A phenylalanine sits on a loop at one edge of this binding site, beside a set of strands bordered by lysines and arginines. It belongs to our target, the bacterial large ribosomal subunit protein uL5, and the design facing it is a 68-residue minibinder with three helices. All structures and binding effects here are inferred by computation, not observed in experiments.

Target sequence: MDKTRFGKFYEKDVVPALMQELEVKNRHAVPAFSKVVLNVGLKPGIKDAKYIEAAEKTLTLISGQKPVKTLARKSISNFKIRQGMVVGIMVTMRGRRMYDFLDKLINVTLPRIRDFRGLPTESVDERGNLSIGFREFIAFPEIQPEDTDVMHGLEVAVVTTADTREAGIALLKAAGFPFREPKKAKK

Starting binder: DEEEDLLQELLVIMSLMAEYNADSGDFSPSDTFQLIKYEDKIEEGKFTKEDEKELKELLKEIKEKLSQ

Each step makes two swaps in the parent sequence, meaning the best binder so far, and is compared with it.

Step 1. Does the binder tolerate Ala22 to Val and Phe33 to Asn without loss of affinity?

Prediction: No, modelled affinity falls, and neither swap is kept. On the binder's second helix, Phe33 lies against target Asp125, Asn129, Leu130, Ser131, Ala157, Val158 and Val159. The smaller, polar Asn reaches only Asn129. On the first helix, Val22 adds target Arg135 and Leu154 to alanine's contact with Gly153. Uncovering the ring's partly hydrophobic patch is the likelier cost, though the swaps are not tested separately.

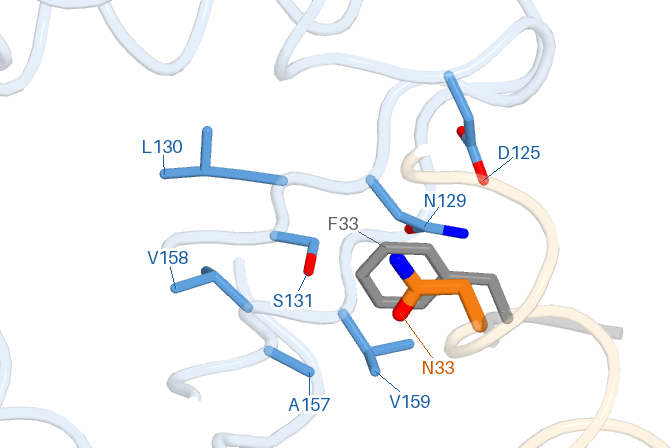
Binder Phe33 to Asn, with the old side chain in gray, the new one in orange, and target residues including Asn129, Ala157 and Val159 in blue. Each close-up shows one of several predicted models, with close polar atoms joined by dashes; the text counts only contacts that most of the models share.

Step 2. Up, down, or flat: how do Gln8 to Asn and Ser15 to His affect binding?

Prediction: Up, in the model, and both swaps enter the parent sequence. Both lie on the first helix. Gln8 rests against target Arg73, while the shorter Asn hydrogen bonds to the backbone of Leu71 and Arg73. Ser15 touches only target Val87. His15 spreads across Thr70 and Val87 through Met90, and hydrogen bonds to Asn39, Thr70 and the Val40 backbone. A ring with polar nitrogens seems well suited to filling this space, although either swap could supply the gain.

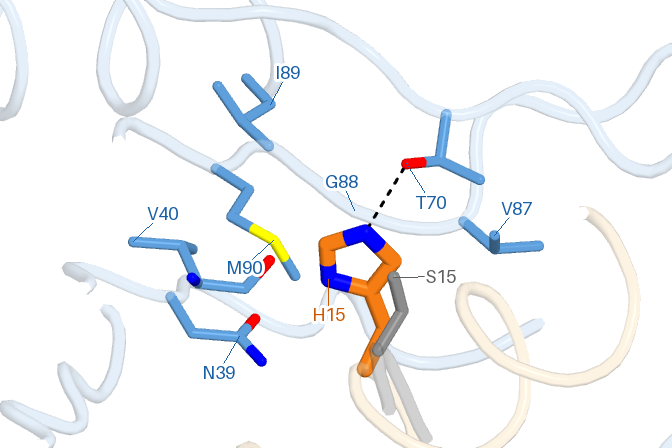
Binder Ser15 to His, with target Asn39, Val40, Thr70 and Val87 through Met90.

Step 3. Do His15 to Phe and Ala18 to Tyr rate as positive, negative, or null for affinity?

Prediction: Strongly negative, most likely, so the parent sequence stands. Phe15 covers much the same surface as histidine but cannot make its hydrogen bonds to target Asn39, Thr70 and Val40. A turn along the helix, Tyr18 keeps alanine's contacts with target Asn39 and Glu155 and adds a hydrogen bond to Asn39. The result suggests that position 15 needs polarity as well as size, though the bulky tyrosine may share the blame.

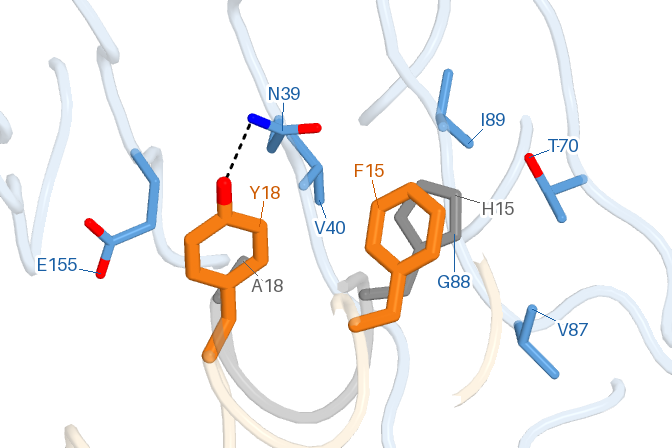
Binder His15 to Phe and Ala18 to Tyr, with target residues including Asn39, Thr70 and Glu155.

Step 4. What's the binding verdict on Ser24 to Lys and Lys37 to Arg?

Prediction: Favorable, with stronger binding expected, and both swaps are carried forward. On the first helix, Ser24 grazes target Arg135, while Lys24 finds no lasting partner. On the second, Lys37 has no stable contact, but Arg37 settles against target Arg127. This brings positive charges together, yet the flat ends of arginines can stack despite the repulsion, which may be what helps here.

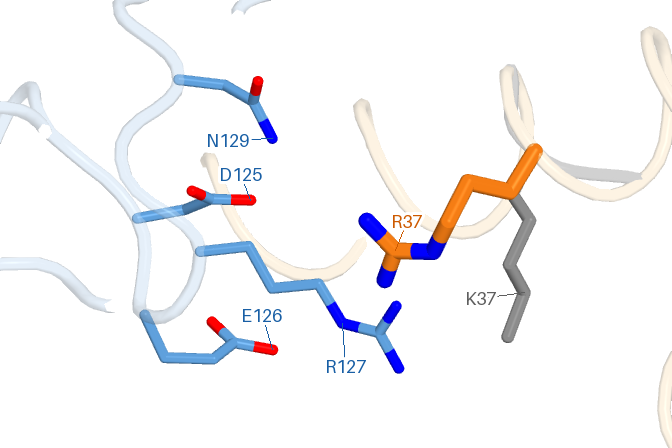
Binder Lys37 to Arg, with target Asp125, Glu126, Arg127 and Asn129.

Step 5. With Ala18 to Val and Ala22 to Phe, is the binder a weaker or stronger partner for the target?

Prediction: Weaker, it appears, and both first-helix alanines stay. Val18 adds target Gly41, Gly153 and Leu154 to its neighbors, and Phe22 reaches beyond Gly153 to Arg135 and Met151. Meanwhile, binder Met14 loses its hold on target Asn39 and Met90, and binder Glu19 leaves Gly41. The larger side chains may nudge the helix out of its close fit.

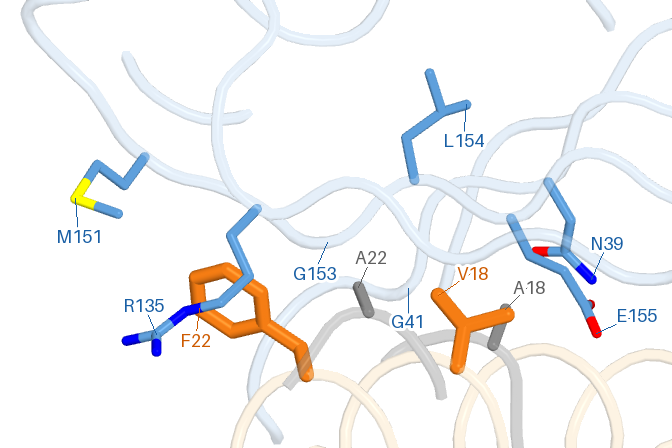
Binder Ala18 to Val and Ala22 to Phe, with target residues including Asn39, Arg135, Gly153 and Glu155.

Step 6. Are Asp1 to Gly and Ser67 to Leu tolerated without loss of affinity?

Prediction: Yes, computed affinity is about the same, and without a gain the parent sequence is unchanged. At the binder's tip, Asp1 and Gly1 both merely brush target Arg73. On the third helix, Leu67 rests on target Asn78 and Phe79, the loop phenylalanine, which serine only skims. That added contact brings no evident benefit.

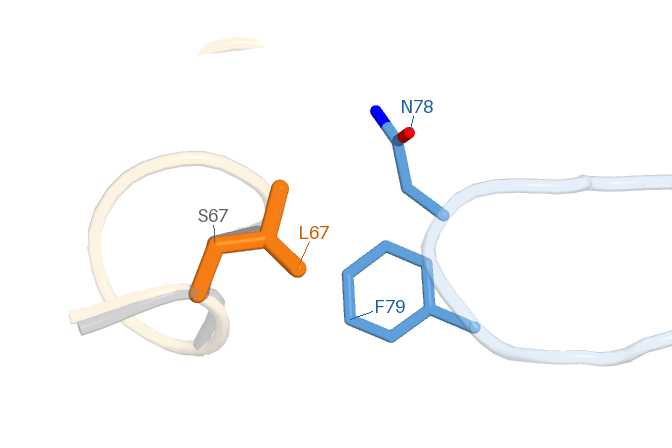
Binder Ser67 to Leu, with target Asn78 and Phe79.

Step 7. Does binding go up, go down, or stay flat with Val12 to Ile and Ser67 to Leu?

Prediction: Flat, as modelled, so neither swap is adopted. On the first helix, Ile12 keeps valine's contacts with target Ala72 and Val87 and extends to Ile76. Leu67 again meets target Asn78 and Phe79. Valine may already provide what this small hydrophobic patch can use.

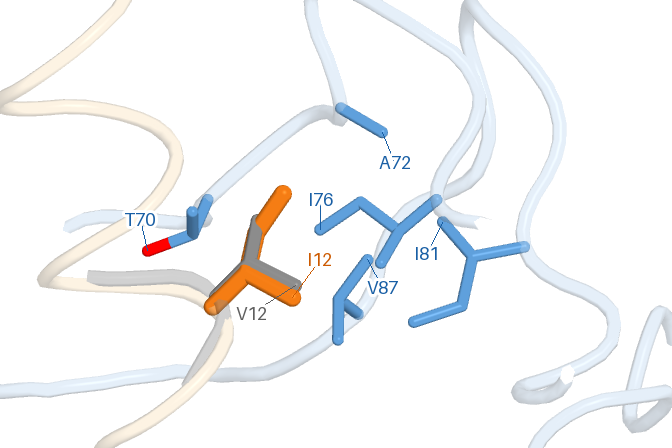
Binder Val12 to Ile, with target residues including Ala72, Ile76 and Val87.

Step 8. Are Ala22 to Ser and Asp23 to Glu positive, negative, or null for affinity?

Prediction: Null, most likely, and the parent sequence stays. Late in the first helix, Ser22 remains against target Gly153 and adds Leu154. Glu23 keeps the backbone hydrogen bond to target Arg135, but forms its salt bridge with Lys43 in place of Arg135. One small residue replaces another and one charge pair replaces another, plausibly an even trade.

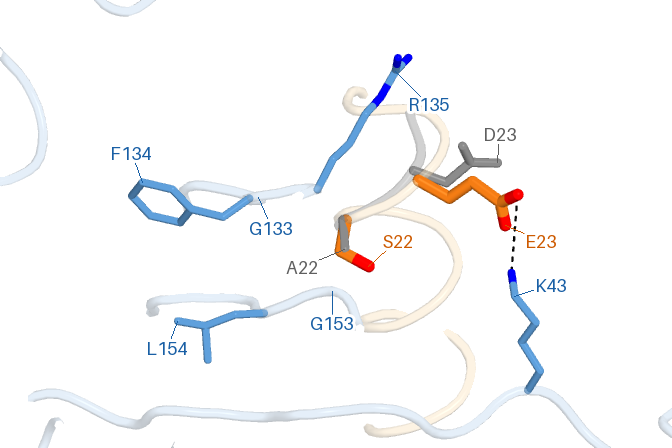
Binder Ala22 to Ser and Asp23 to Glu, with target residues including Lys43, Arg135 and Gly153.

Step 9. What's the verdict on binding for Arg37 to Lys and Leu66 to Glu?

Prediction: Unfavorable, with weaker binding expected, so both are dropped. Returning to Lys37 removes the contact with target Arg127, which fits the idea that arginine helps in step 4. On the third helix, Glu66 still touches target Phe79, but a charged group is probably a poorer match for that ring than leucine. Either swap could be responsible.

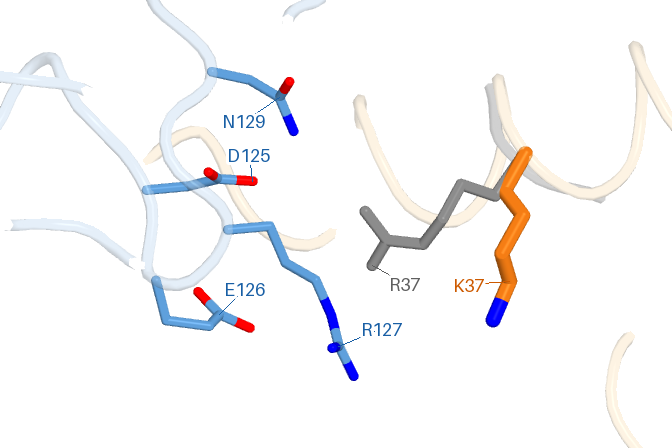
Binder Arg37 to Lys, with target Asp125, Glu126, Arg127 and Asn129.

Step 10. Do Phe33 to Tyr and Lys63 to Met make a weaker or stronger partner for the target?

Prediction: Much weaker, it appears, and the parent sequence is retained. Tyr33 touches target Asp125, Arg127 and Asn129, giving up phenylalanine's contacts with Leu130, Ser131 and Ala157 through Val159. Binder Arg37 also loses target Arg127. On the third helix, Met63 lies against target Phe79 as lysine does. The likely culprit is tyrosine's hydroxyl, which may lack room or a polar partner where phenylalanine sits.

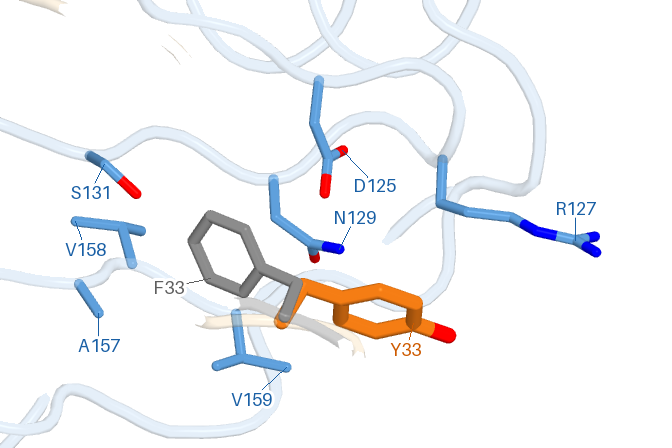
Binder Phe33 to Tyr, with target residues including Arg127, Asn129, Ala157 and Val159.

Step 11. Can the binder take Asp1 to Met and Glu19 to Lys without losing affinity?

Prediction: Yes, expected affinity is essentially unchanged, and neither swap is taken up. Met1 gives up a glancing contact with target Arg73. On the first helix, Lys19 keeps glutamate's contacts with target Gly41 and Lys43 and adds Leu42, while binder Asp23 loses its salt bridge to Arg135. Tolerance of a reversed charge suggests that position 19 depends little on charge pairing.

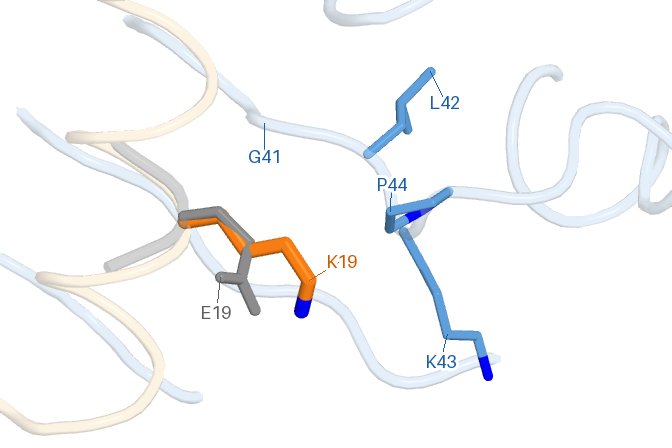
Binder Glu19 to Lys, with target Gly41, Leu42, Lys43 and Pro44.

Step 12. Up, down, or flat: where do Thr32 to Ser and Asp40 to Tyr take binding?

Prediction: Sharply down, in the model, and both second-helix swaps are discarded. Position 32 only grazes target Glu155 with either side chain. Asp40 forms a salt bridge with target Lys35, which the uncharged Tyr40 hardly reaches. Losing that pair is the simplest explanation, though binder Leu11 also slips off target Met90, and binder Met14 loses its backbone hydrogen bond to Asn39.

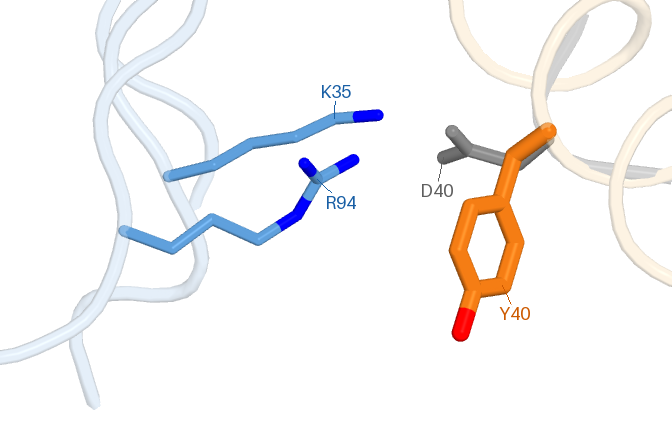
Binder Asp40 to Tyr, with target Lys35 and Arg94.

Step 13. How do Asp23 to Glu and Pro29 to Ala rate for affinity: positive, negative, or null?

Prediction: Most likely null, leaving the parent sequence as it is. Glu23 again moves its salt bridge from target Arg135 to Lys43. On the second helix, Pro29 and Ala29 both sit loosely by target Ser123, Asp125 and Ser131, so there is probably little to lose there.

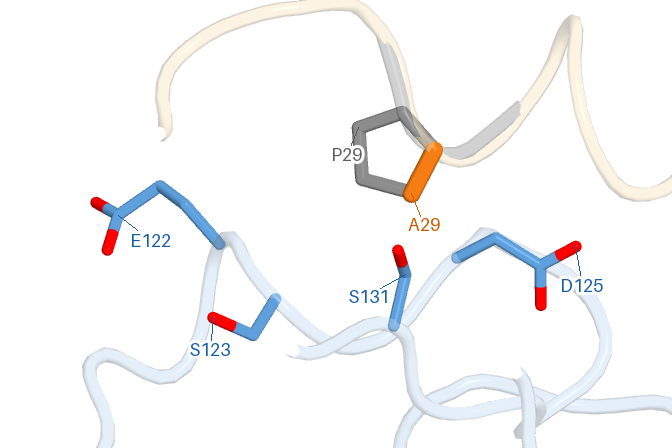
Binder Pro29 to Ala, with target Glu122, Ser123, Asp125 and Ser131.

Step 14. What's the binding verdict on Met14 to Ile and Leu16 to Val?

Prediction: Unfavorable, with weaker computed binding, so neither is kept. Met14 rests on target Met90 and makes a backbone hydrogen bond to Asn39, whereas Ile14 scarcely meets either. Leu16 spans target Phe79 and Ile81, but the shorter Val16 reaches only Phe79. Both replacements branch close to the backbone, which may cost reach and suit the first helix less well.

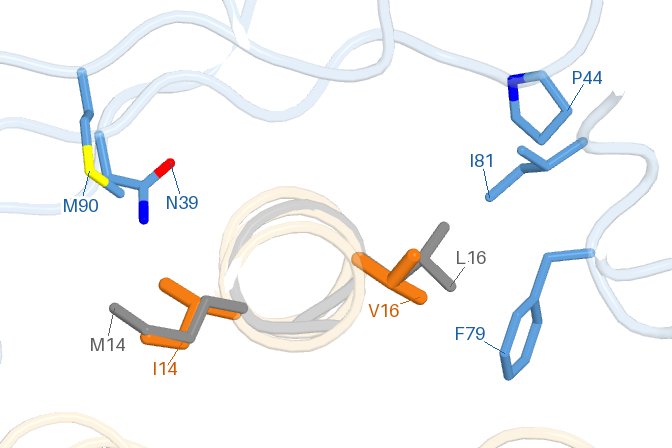
Binder Met14 to Ile and Leu16 to Val, with target residues including Asn39, Phe79, Ile81 and Met90.

Step 15. Is the variant with Glu4 to Asp and Phe33 to Tyr a weaker or stronger partner?

Prediction: Far weaker, it appears, and the parent sequence holds. Early in the first helix, shortening Glu4 to Asp breaks a salt bridge with target Arg73. Tyr33 repeats its behavior from step 10, leaving target Leu130, Ser131 and Ala157 through Val159. Two large predicted losses with different companion swaps point toward the tyrosine, although it is never tested alone.

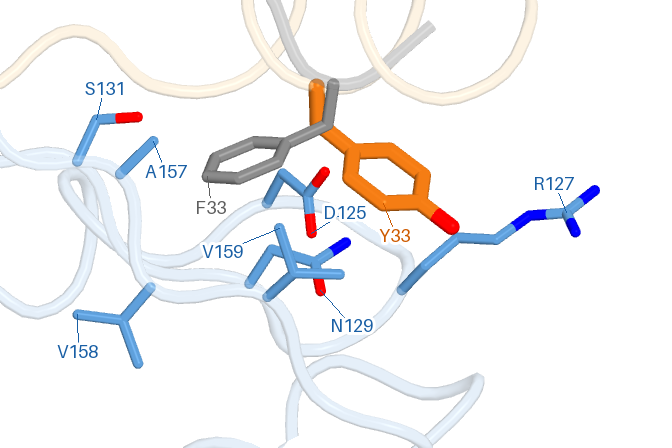
Binder Phe33 to Tyr, with target residues including Asp125, Ser131 and Ala157 through Val159.

Step 16. Are His15 to Gln and Glu19 to Leu tolerated without loss of affinity?

Prediction: No, modelled affinity drops, and neither swap is kept. Gln15 hydrogen bonds to target Asn39 and the Ile89 backbone, but lacks histidine's bonds to Thr70 and Val40 and its contact with Met90. Binder Met14 also loses target Asn39 and Met90. Leu19 touches target Gly41 and Lys43 just as glutamate does, so position 15 is the likelier cause: a flexible amide seems only a partial substitute for the ring.

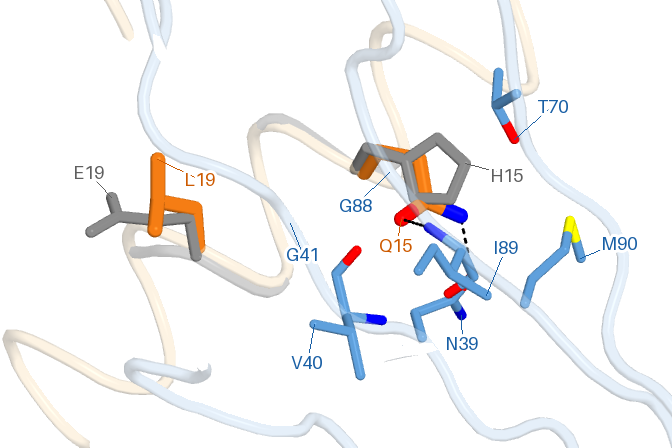
Binder His15 to Gln and Glu19 to Leu, with target residues including Asn39, Gly41, Thr70 and Ile89.

The best design overall comes from step 4. It carries Gln8 to Asn, Ser15 to His, Ser24 to Lys and Lys37 to Arg, and is predicted to bind better than the starting binder, with a confidently modelled interface.

Final binder: DEEEDLLNELLVIMHLMAEYNADKGDFSPSDTFQLIRYEDKIEEGKFTKEDEKELKELLKEIKEKLSQ

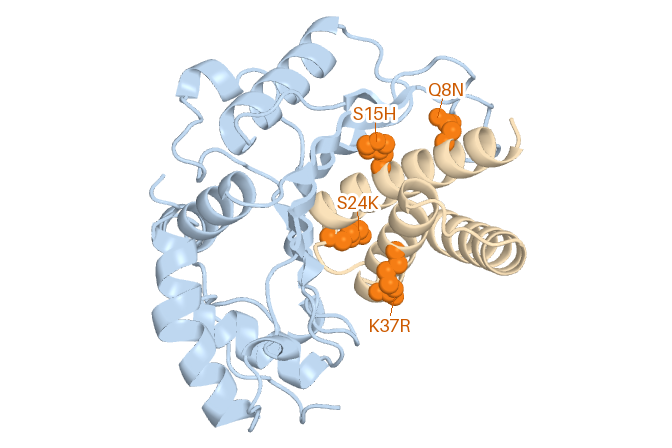
The whole final complex, with the target in pale blue, the binder in pale orange, and side chains that differ from the start as orange spheres.

So what does this target want from a binder? On the first helix, the predictions favor histidine at 15, which both fills space and hydrogen bonds around target Asn39 and Thr70, together with asparagine at 8 for the target backbone near Arg73. On the second, they favor phenylalanine at 33 against target Ala157 through Val159, arginine at 37 beside target Arg127, and aspartate at 40 facing target Lys35. Support appears to come from binder Met14 on target Met90, binder Leu16 and Leu66 on target Phe79, and small residues at binder positions 18 and 22.

Because the swaps come in pairs, each assignment is an inference. Still, the predictions argue against tyrosine or asparagine at 33, phenylalanine or glutamine at 15, losing the acid at 40, adding bulk at 18 and 22, and shortening the reach of 14 and 16. Extra hydrophobic contact at 12 and 67 brings no predicted gain, so matching the chemistry of each patch seems to matter more than touching more of the target.